The target was a helix-turn-helix domain protein from Bacillales. The site lay mainly on its helices and included a short loop near the N-terminus, presenting a mixture of basic, acidic and hydrophobic side chains to an antibody Fv. All structures and effects on binding described here came from computation, and none was measured in an experiment.

Target sequence: MNYSKLRGLRVSRKISLQEMADAIGLKTAGGYLRIETGENKLDAKHLPVIAKMFDIDLNDLTREIFFEDKVEQCSNKSYHSA

Starting design: VH: EVQLVQSGAEVKKPGASVKVSCKASGYTSTNADDYWVRQAPGQGLEWIGEIFDEEGVINFNEKFKSRATLTVDTSTSTAYLELSSLRSEDTAVYYCARDEEVDYWGQGTLVTVSS VL: DIQMTQSPSSLSASVGDRVTITCKASQNVIFRLAWFQQKPGKAPKGLIRSASTLQSGVPSRFSGSGSGTDFTLTISSLQPEDFATYYCQQKNSDSDTFGQGTKVEIK

In silico complex, binder last:
């Protein structure tokens, strides 16, 4: 899972750690922070509400967090062989 | 528990600056989001800006962006709001607040701007 | 900016009444909405965050509901200490915005 991408999406949208905790049913901001740092796992059942919070398509969120290839993060104007 | 204690009332002339402090005491959670709100006499609440996330990301109400500065001194657990180029309509009670499981609010600081 | 409009601007009620205050956003705020209580001369106090999450230490007679653009704060049985001004706040834009407030007065 790409934890730095998850944090980047949250911060760029000015969403607090406590707001994320509320969205996925955690009590504290620290509980969510442990998911964002990789200490705890993100349950996939939470992705729909997270996608809504980030105002992005669920499939795009899933691809960016779980399946994004580092090579595909390069510019569309040049490509790297996978 | 957390307490937010703000600096005392200020009287300023138009064109001056004011710097309001907000000291946190008691145990404070890391990763809380700190924000500032003001309330003019007889008026509602107006959000000024915030420092959020452990990296200190700062956002402002566009109305204040050119005149407001938010800082934190972590060694003293004190947040600061500085507002420059004061006008009479900046007369208000200024609150600091911290967003955790329970919102914590300072007692407010009256800033009066008069000629 | 997202504009927040509260209704009513004021109301009169008796102890024991059910009180409903609404807040309408000019744009979708999802569930990024908070409710605050303020008594004269005091700082605001958070009641509800994320539309429906009751803050710790807030009595269970307070509840929040709604999503998107239409939100409701309900006090199920008004108590003497609940006479105050109530504000909603949205957090779904670059700048947070408060509603204009709803004053709840004793009848």
């Amino acid at each position: 899972m790409n934890y730095s991408k998850l944090r980047g999406l949250r911060v760029s949208r000015k969403i607090s750690l406590q707001e994320m905790a509320d969205a996925i049913g955690l009590k504290t901001a620290g509980g969510y922070l442990r998911i964002e740092t990789g200490e705890n796992k993100l349950d996939a059942k939470h992705l729909p509400v997270i996608a809504k919070m980030f105002d992005i398509d669920l499939n795009d969120l899933t691809r960016e967090i779980f399946f994004e290839d580092k090579v595909e993060q390069c510019s569309n104007k040049s490509y790297h062989s996978a | 528990e957390v307490q937010l204690v703000q600096s005392g009332a200020e009287v300023k002339k138009p064109g001056a600056s004011v710097k309001v402090s907000c000291k946190a005491s008691g145990y404070t959670s890391t990763n809380a989001d700190d924000y500032w709100v003001r309330q003019a006499p007889g008026q509602g609440l107006e959000w000024i800006g915030e420092i959020f996330d452990e990296e200190g990301v700062i956002n402002f109400n566009e109305k204040f962006k050119s005149r407001a500065t938010l800082t934190v001194d972590t060694s003293t657990s004190t947040a600061y709001l500085e507002l420059s180029s004061l006008r009479s309509e900046d007369t208000a009670v200024y609150y600091c607040a911290r967003d955790e499981e329970v919102d914590y609010w300072g007692q407010g600081t009256l800033v009066t701007v008069s000629s | 900016d997202i504009q927040m409009t509260q209704s009513p601007s004021s109301l009169s009620a008796s102890v024991g009444d059910r009180v409903t205050i609404t807040c309408k956003a000019s744009q979708n705020v999802i569930f990024r909405l908070a409710w605050f209580q303020q008594k004269p001369g005091k700082a605001p106090k958070g009641l509800i965050r994320s539309a429906s999450t009751l803050q710790s230490g807030v009595p269970s007679r307070f509840s929040g509901s709604g999503s998107g653009t239409d939100f409701t704060l309900t006090i199920s049985s008004l108590q003497p200490e609940d006479f105050a001004t109530y504000y909603c706040q949205q957090k779904n834009s670059d700048s947070d915005t408060f509603g204009q407030g709803t004053k709840v007065e004793i009848k």

Residues are numbered sequentially along each chain, not by an antibody scheme. Binder residues are marked VH or VL, and unmarked residues belong to the target.

In the starting model, VH CDR-H2 faced target R7, R10, V11 and K14, and VL CDR-L3 approached K14 as well. VL CDR-L1 reached from the target's loop to A23 and M53, while VL R49 and VL S50 met D22. Each round was built on, and compared with, the working design, meaning the best one found up to that point.

## Round 1: VH 31 and VL 30

VH N31G and VL I30A together made predicted binding much weaker. VH N31, in CDR-H1, had rested against target L17, and VL I30, in CDR-L1, against K52 and M53. The variant could not be placed on the target with confidence, so its contacts were unknown. Trimming side chains at separate parts of the interface plausibly removed too much supporting surface. The starting design remained the working design.

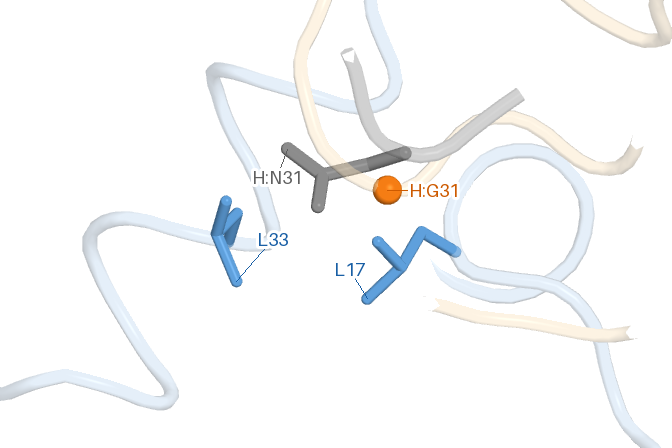
VH N31G is shown with target L17 and L33, with the old side chain in gray, the new one in orange and target residues in blue, as in all the close-ups. Only one of the repeated predictions is pictured each time, with dashes for its possible hydrogen bonds; the description keeps to bonds found in a majority of the models.

## Round 2: VH 52 and VH 100

With VH F52I and VH E100D, computed binding went down. The CDR-H2 phenylalanine had covered target V11 and K14, whereas isoleucine reached only K14. VH 100, in CDR-H3, grazed Q18 in either form.

The partners of K14 also changed. It lost its salt bridge to VH E50 and its hydrogen bonds to the backbone of VL S93 and VL D94, gaining instead a hydrogen bond to VH N59 and a salt bridge to VL D94. A broad ring may have held this flexible lysine in place better than a short, branched side chain. Neither change was kept.

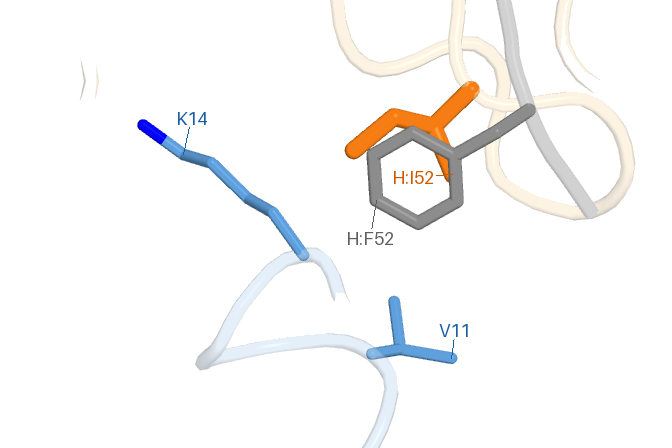
VH F52I is shown with target V11 and K14.

## Round 3: VH 50 and VL 93

The variant carrying VH E50I and VL S93T was expected to be a weaker binder. VH E50 in CDR-H2 had formed a salt bridge with target K14, and the backbone of VL S93 in CDR-L3 had hydrogen-bonded to the same lysine. Neither replacement held a steady contact, and VL D94 and VL D96 lost their bonds to K14 too. Isoleucine cannot balance a positive charge, and the added methyl of threonine may have disturbed the loop, so either could have loosened the network. The pair was dropped.

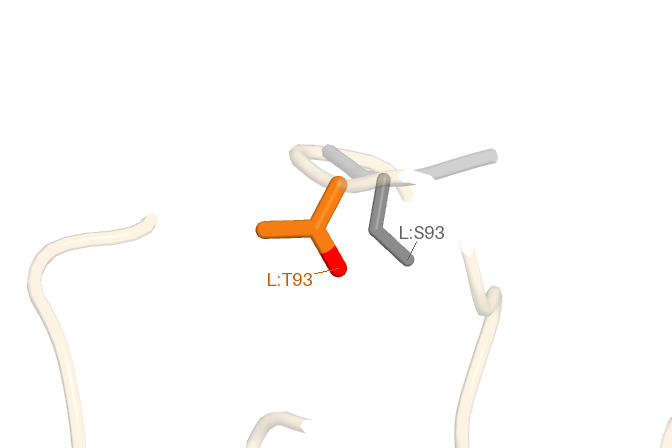
VL S93T is shown, with no target residue near enough to be drawn.

## Round 4: VL 30 and VL 91

Predicted binding was far weaker after VL I30G and VL K91V. Glycine removed the side chain that had met target K52 and M53, while valine replaced a CDR-L3 lysine that had only brushed K14 and E19. No reliable complex emerged. As in round 1, a large loss accompanied a very small residue at VL 30, suggesting a need for some hydrophobic bulk there, although a second change was present each time. The working design stayed as it was.

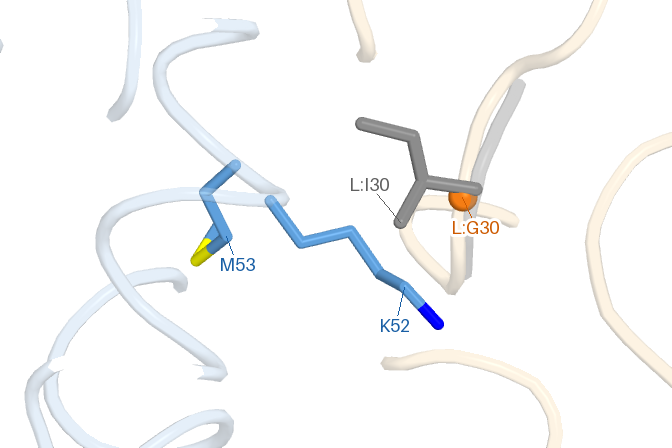
VL I30G is shown with target K52 and M53, with the variant laid onto the earlier design's pose.

## Round 5: VL 30 and VL 31

VL I30V and VL F31I, neighbors in CDR-L1, gave stronger predicted binding. Valine preserved the contacts with target K52 and M53. Isoleucine at VL 31 stayed against A23 and M53 but no longer reached V49, as phenylalanine had. Since neither residue gained a partner, the contacts alone did not explain the improvement. Compact, branched side chains may simply have fitted this largely nonpolar patch more comfortably. Both changes entered the working design.

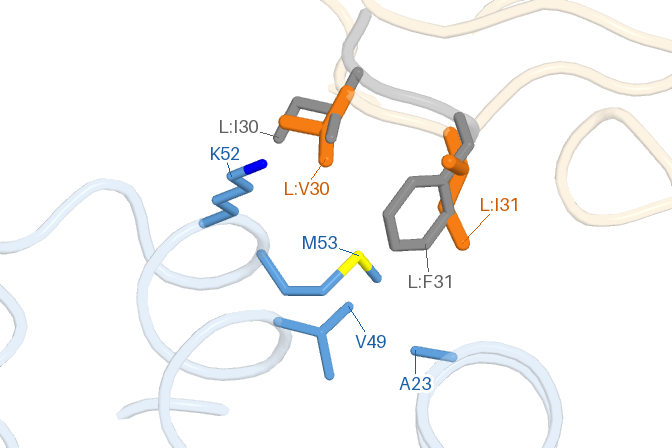
VL F31I and VL I30V are shown with target A23, V49, K52 and M53.

## Round 6: VL 31 and VL 53

Computed binding went down with VL I31L and VL T53H. Leucine retained target M53 but exchanged A23 for K52, while histidine in CDR-L2 lay against D22 as threonine had. Nearby, VL V30 lost contact with K52, VL R32 with M53, and VL R49 no longer packed against D22. Leucine has the same volume as isoleucine but branches farther from the backbone, so shape may have mattered here. The bulkier histidine could equally have unsettled its neighbors. Neither was retained.

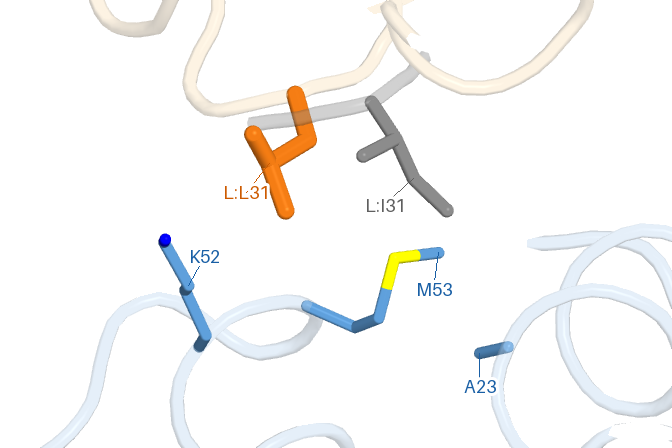
VL I31L is shown with target A23, K52 and M53.

## Round 7: VH 52 and VL 32

Combining VH F52E with VL R32W produced a design expected to be a much weaker binder. VH F52 had lain across target V11, K14, I15 and S16. VL R32, in CDR-L1, had hydrogen-bonded to the backbone of R13 and K14, touched I15 and M53, and formed a salt bridge with E19.

The variant had no dependable pose. Glutamate would have put a charge where a nonpolar ring had been, and tryptophan could supply neither the positive charge of arginine nor its spread of hydrogen-bond donors. Both changes were discarded.

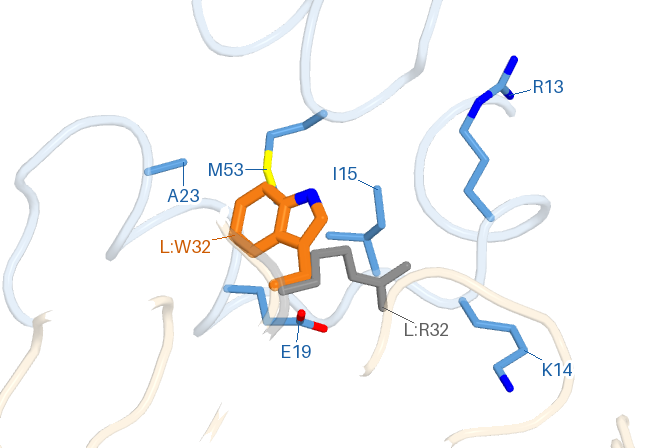
VL R32W is shown on the earlier design's pose, with target R13, K14, I15, E19, A23 and M53.

## Round 8: VH 55 and VH 99

Predicted binding became stronger with VH E55N and VH D99Y. In CDR-H2, asparagine gave up the glutamate's salt bridge to target R7, but stayed against V11 and added a hydrogen bond to its backbone. In CDR-H3, the aspartate had made no steady contact, whereas tyrosine leaned on E19. VH E54 also came against V11 and VL I31 against D22, while VH N59 left K14.

An amide can donate a hydrogen bond to a backbone carbonyl, which a carboxylate cannot, and tyrosine offered a broad, uncharged surface beside the acidic E19. Either might have contributed, and both were carried forward.

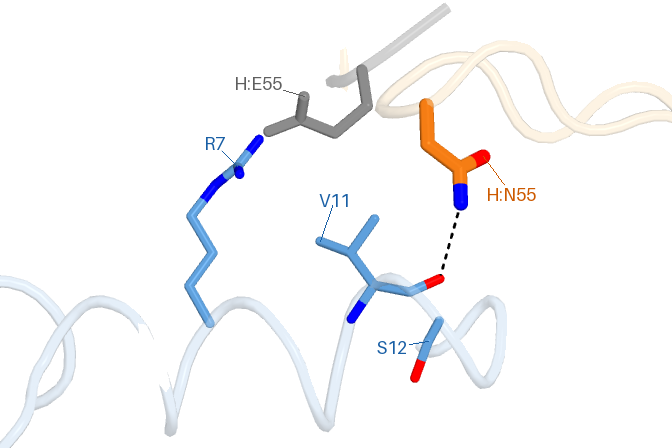
VH E55N is shown with target R7, V11 and S12.

## Round 9: VH 31 and VL 49

VH N31D with VL R49K sent computed binding sharply down. VH N31 had touched target L17, and the framework residue VL R49 had lain along Q18 and D22, forming a salt bridge with the latter. The new complex could not be modelled confidently. Although both changes looked conservative, aspartate would have brought a charge next to a leucine, and lysine lacks the flat guanidinium group that lets arginine pair closely with a carboxylate. The working design was unchanged.

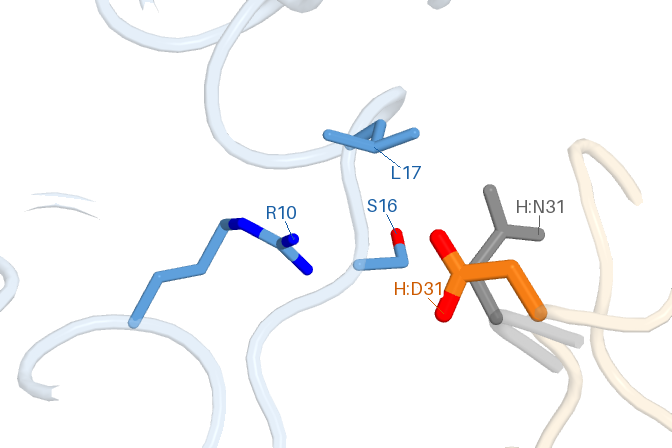
VH N31D is shown with target R10, S16 and L17, after laying the variant onto the earlier design's pose.

## Round 10: VH 52 and VL 96

VH F52Y and VL D96E left predicted binding about the same. Tyrosine kept the ring against target V11 and K14, and formed a hydrogen bond to the backbone of I15 in place of the earlier packing there. Glutamate in CDR-L3 maintained the salt bridge with K14, and the backbone of VL D94 bonded to that lysine again. Preserving the ring and the charge appeared to preserve the interface, but the added hydrogen bonds brought no net benefit. The pair was not adopted.

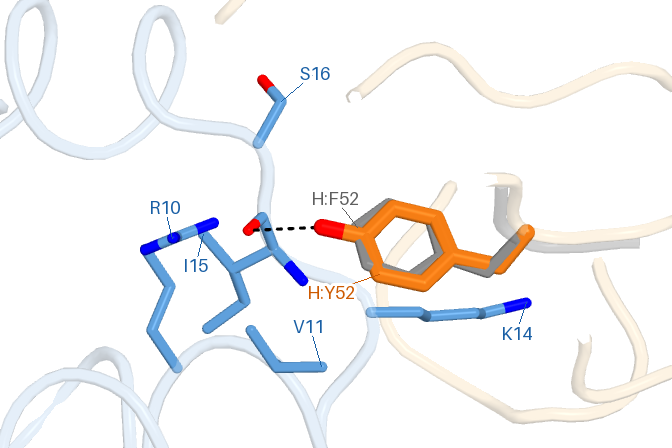
VH F52Y is shown with target R10, V11, K14, I15 and S16.

## Round 11: VH 54 and VH 100

The changes VH E54D and VH E100Q weakened predicted binding. The CDR-H2 glutamate had formed salt bridges with target R7 and R10 while lying against R7 and V11. Aspartate kept the salt bridges and added a backbone hydrogen bond to R7, but lost the packing. VH N55 also lost its hydrogen bond to V11, and VL I31 its contact with D22.

VH 100 stayed peripheral, with glutamine just reaching Q18. The extra methylene of VH E54 may have allowed it to pair charges and pack at once, although the charge removed from VH 100 could also have mattered. Both changes were set aside.

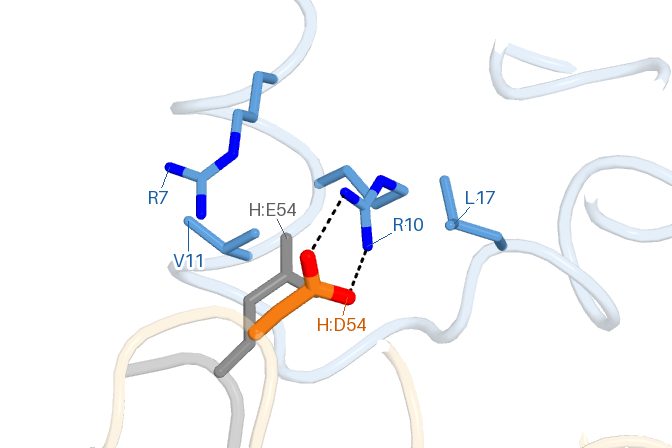
VH E54D is shown with target R7, R10, V11 and L17.

## Round 12: VH 100 and VL 53

With VH E100D and VL T53I, the design was expected to be a stronger binder. At VH 100, glutamate had skimmed target S16, Q18 and A29, and aspartate skimmed only S16 and Q18. At VL 53, threonine's contact with D22 had by now become marginal, and isoleucine sat more fully against it.

Exchanging a hydroxyl for an ethyl group may have improved the fit over the nonpolar part of D22. However, histidine had also touched D22 in the weaker round 6 variant, and VH E100D had been part of the weaker round 2 variant, so the gain could not be assigned to one change. Both joined the working design.

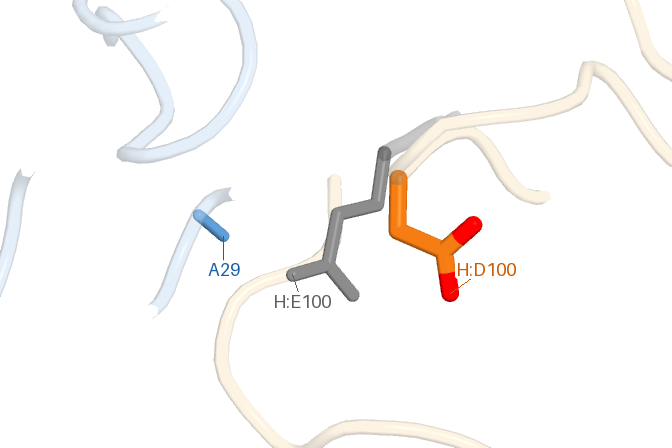
VH E100D is shown with target A29.

## Round 13: VH 99 and VL 91

Computed binding fell steeply with VH Y99G and VL K91P. Glycine lost the tyrosine's contact with target E19, and proline grazed E19 where lysine had grazed K14. The binder shifted on the target: VH E50 lost its packing and salt bridge with K14, and VH E54 no longer lay against R7. New contacts of VH N59 with K14 and VL R32 with E19 did not compensate.

Earlier designs had managed without a contact from VH 99, so more than the missing ring was probably involved. Flexible glycine and rigid proline may have reshaped the CDR3 loops. Neither was kept.

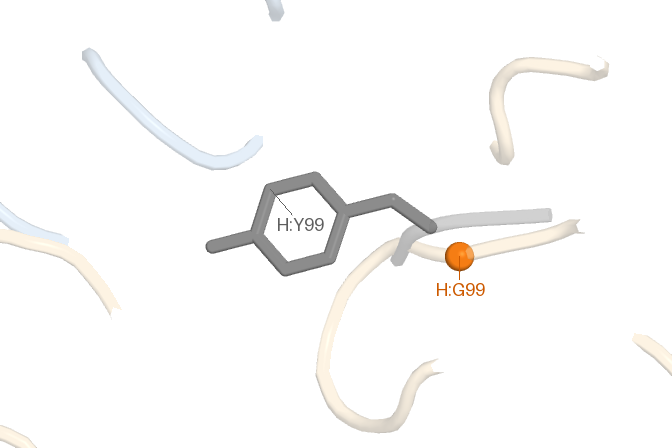
VH Y99G is shown with the old binder laid onto the new pose and no target residue near enough to be drawn.

## Round 14: VH 57 and VL 96

After VH V57S and VL D96N, predicted binding was essentially unchanged. VH 57, in CDR-H2, had no steady target contact as valine or serine. Asparagine at VL 96 reduced the salt bridge with target K14 to a glancing contact, and VH N55 lost its hydrogen bond to V11. These interactions therefore seemed dispensable here, the salt bridge perhaps because VH E50 still supplied a charge for K14. The working design was retained.

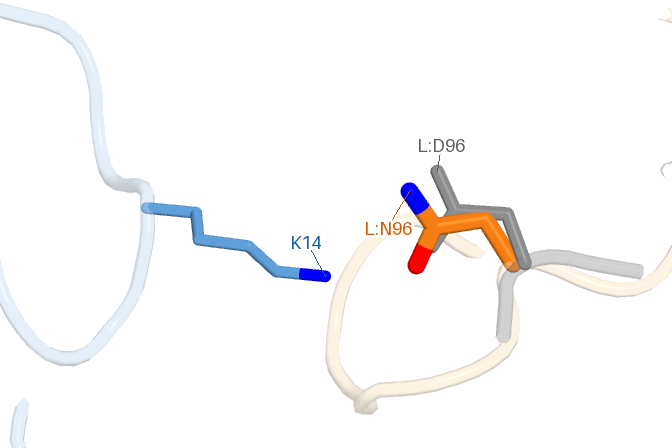
VL D96N is shown with target K14.

## Round 15: VL 92 and VL 96

VL N92W together with VL D96N was expected to bind about as well as the working design. In CDR-L3, VL N92 had made no steady contact, whereas tryptophan reached target M53 and D55. This time VL N96 hydrogen-bonded to K14 in place of the salt bridge. The backbone of VH D100 gained a hydrogen bond to S16, but VL V30 lost M53, so the tryptophan may have partly replaced existing packing. The pair was not taken forward.

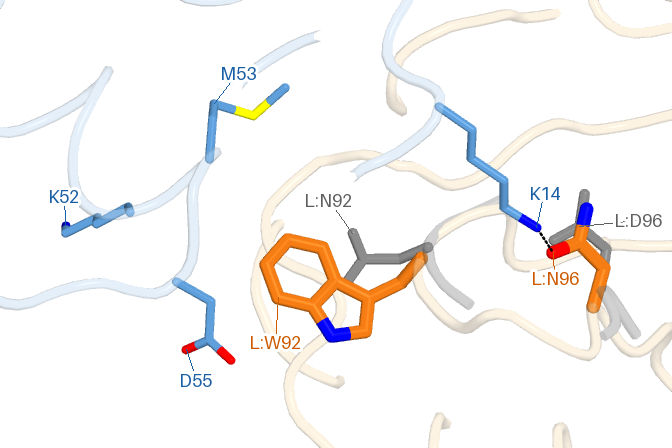
VL N92W and VL D96N are shown with target K14, K52, M53 and D55.

## Round 16: VH 57 and VL 92

Pairing VH V57S with VL N92W made no appreciable difference to computed binding. VH 57 again had no steady partner, and the tryptophan again met target M53 and D55, now with VL D96 intact. Since every pairing of VH V57S, VL N92W and VL D96N had been neutral, the simplest reading was that each had little effect. The contacts did not reveal why the added aromatic surface failed to help. The working design stood.

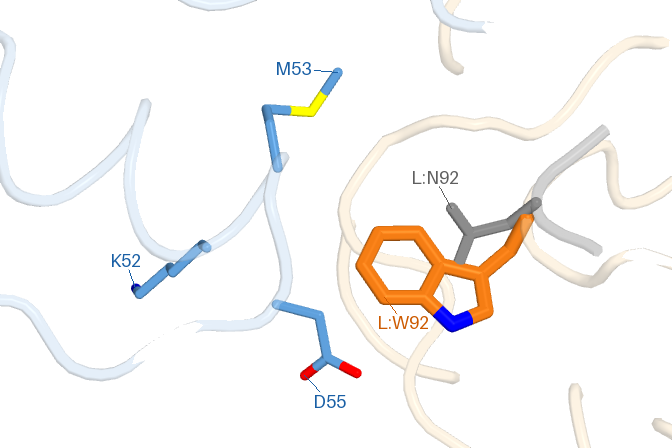
VL N92W is shown with target K52, M53 and D55.

## Round 17: VH 54 and VL 32

Predicted binding was much weaker with VH E54Q and VL R32D. Glutamine removed the charge that had paired with target R7 and R10. Aspartate reversed the charge facing E19 and could not donate the hydrogen bonds that arginine had made to the backbone of R13 and K14. No trustworthy pose was obtained. As in round 7, replacing VL R32 coincided with a large loss, though again alongside another potentially damaging change. Both changes were rejected.

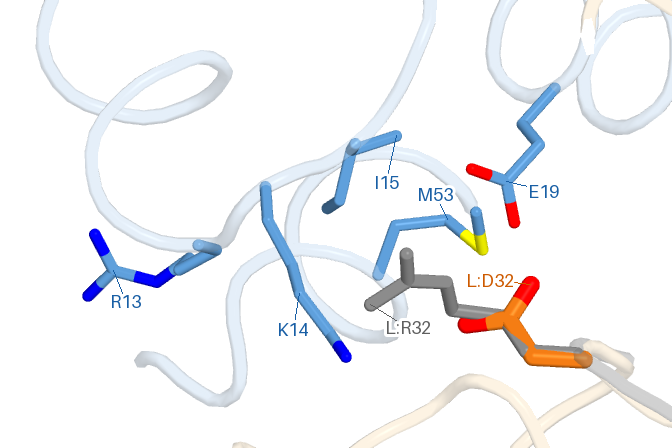
VL R32D is shown on the earlier design's pose, with target R13, K14, I15, E19 and M53.

## Final design

The best design overall was that of round 12, which carried VH E55N, VH D99Y, VH E100D, VL I30V, VL F31I and VL T53I. Its interface was modelled with confidence, and its predicted binding was far stronger than that of the starting design.

Final sequence: VH: EVQLVQSGAEVKKPGASVKVSCKASGYTSTNADDYWVRQAPGQGLEWIGEIFDENGVINFNEKFKSRATLTVDTSTSTAYLELSSLRSEDTAVYYCARYDEVDYWGQGTLVTVSS VL: DIQMTQSPSSLSASVGDRVTITCKASQNVVIRLAWFQQKPGKAPKGLIRSASILQSGVPSRFSGSGSGTDFTLTISSLQPEDFATYYCQQKNSDSDTFGQGTKVEIK

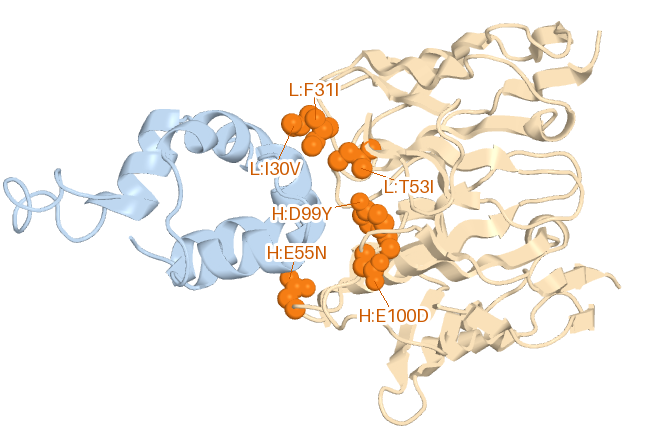
The whole final complex is shown with the target in pale blue, the binder in pale orange and the side chains that differ from the start as orange spheres.

## What the predictions favored

Because changes were always made in pairs, the preferences at single positions remained inferences. Around the target's loop, the predictions favored an acid at VH 50 for K14, a hydrogen bond from the backbone of VL S93, and phenylalanine or tyrosine at VH 52 over V11 and K14. They also favored arginine at VL 32, linking the loop backbone to E19.

On the helices, the preferred arrangement had glutamate at VH 54 for R7 and R10, asparagine at VH 55 beside V11 and at VH 31 beside L17, and tyrosine at VH 99 against E19. Target D22 was best met by VL R49, VL S50 and VL I53. The patch formed by A23, K52 and M53 suited compact, branched hydrophobic residues, namely valine at VL 30 and isoleucine at VL 31.

VH 57, VL 92 and VL 96 tolerated the changes tried, without benefit. The predictions argued against cutting contact residues down to glycine or alanine, replacing VL K91 with valine or proline, losing the ring at VH 52, and removing or reversing the charges at VH 50, VH 54 and VL 32. Even keeping the charge was no guarantee, since aspartate at VH 54 and lysine at VL 49 both appeared in designs with weaker predicted binding.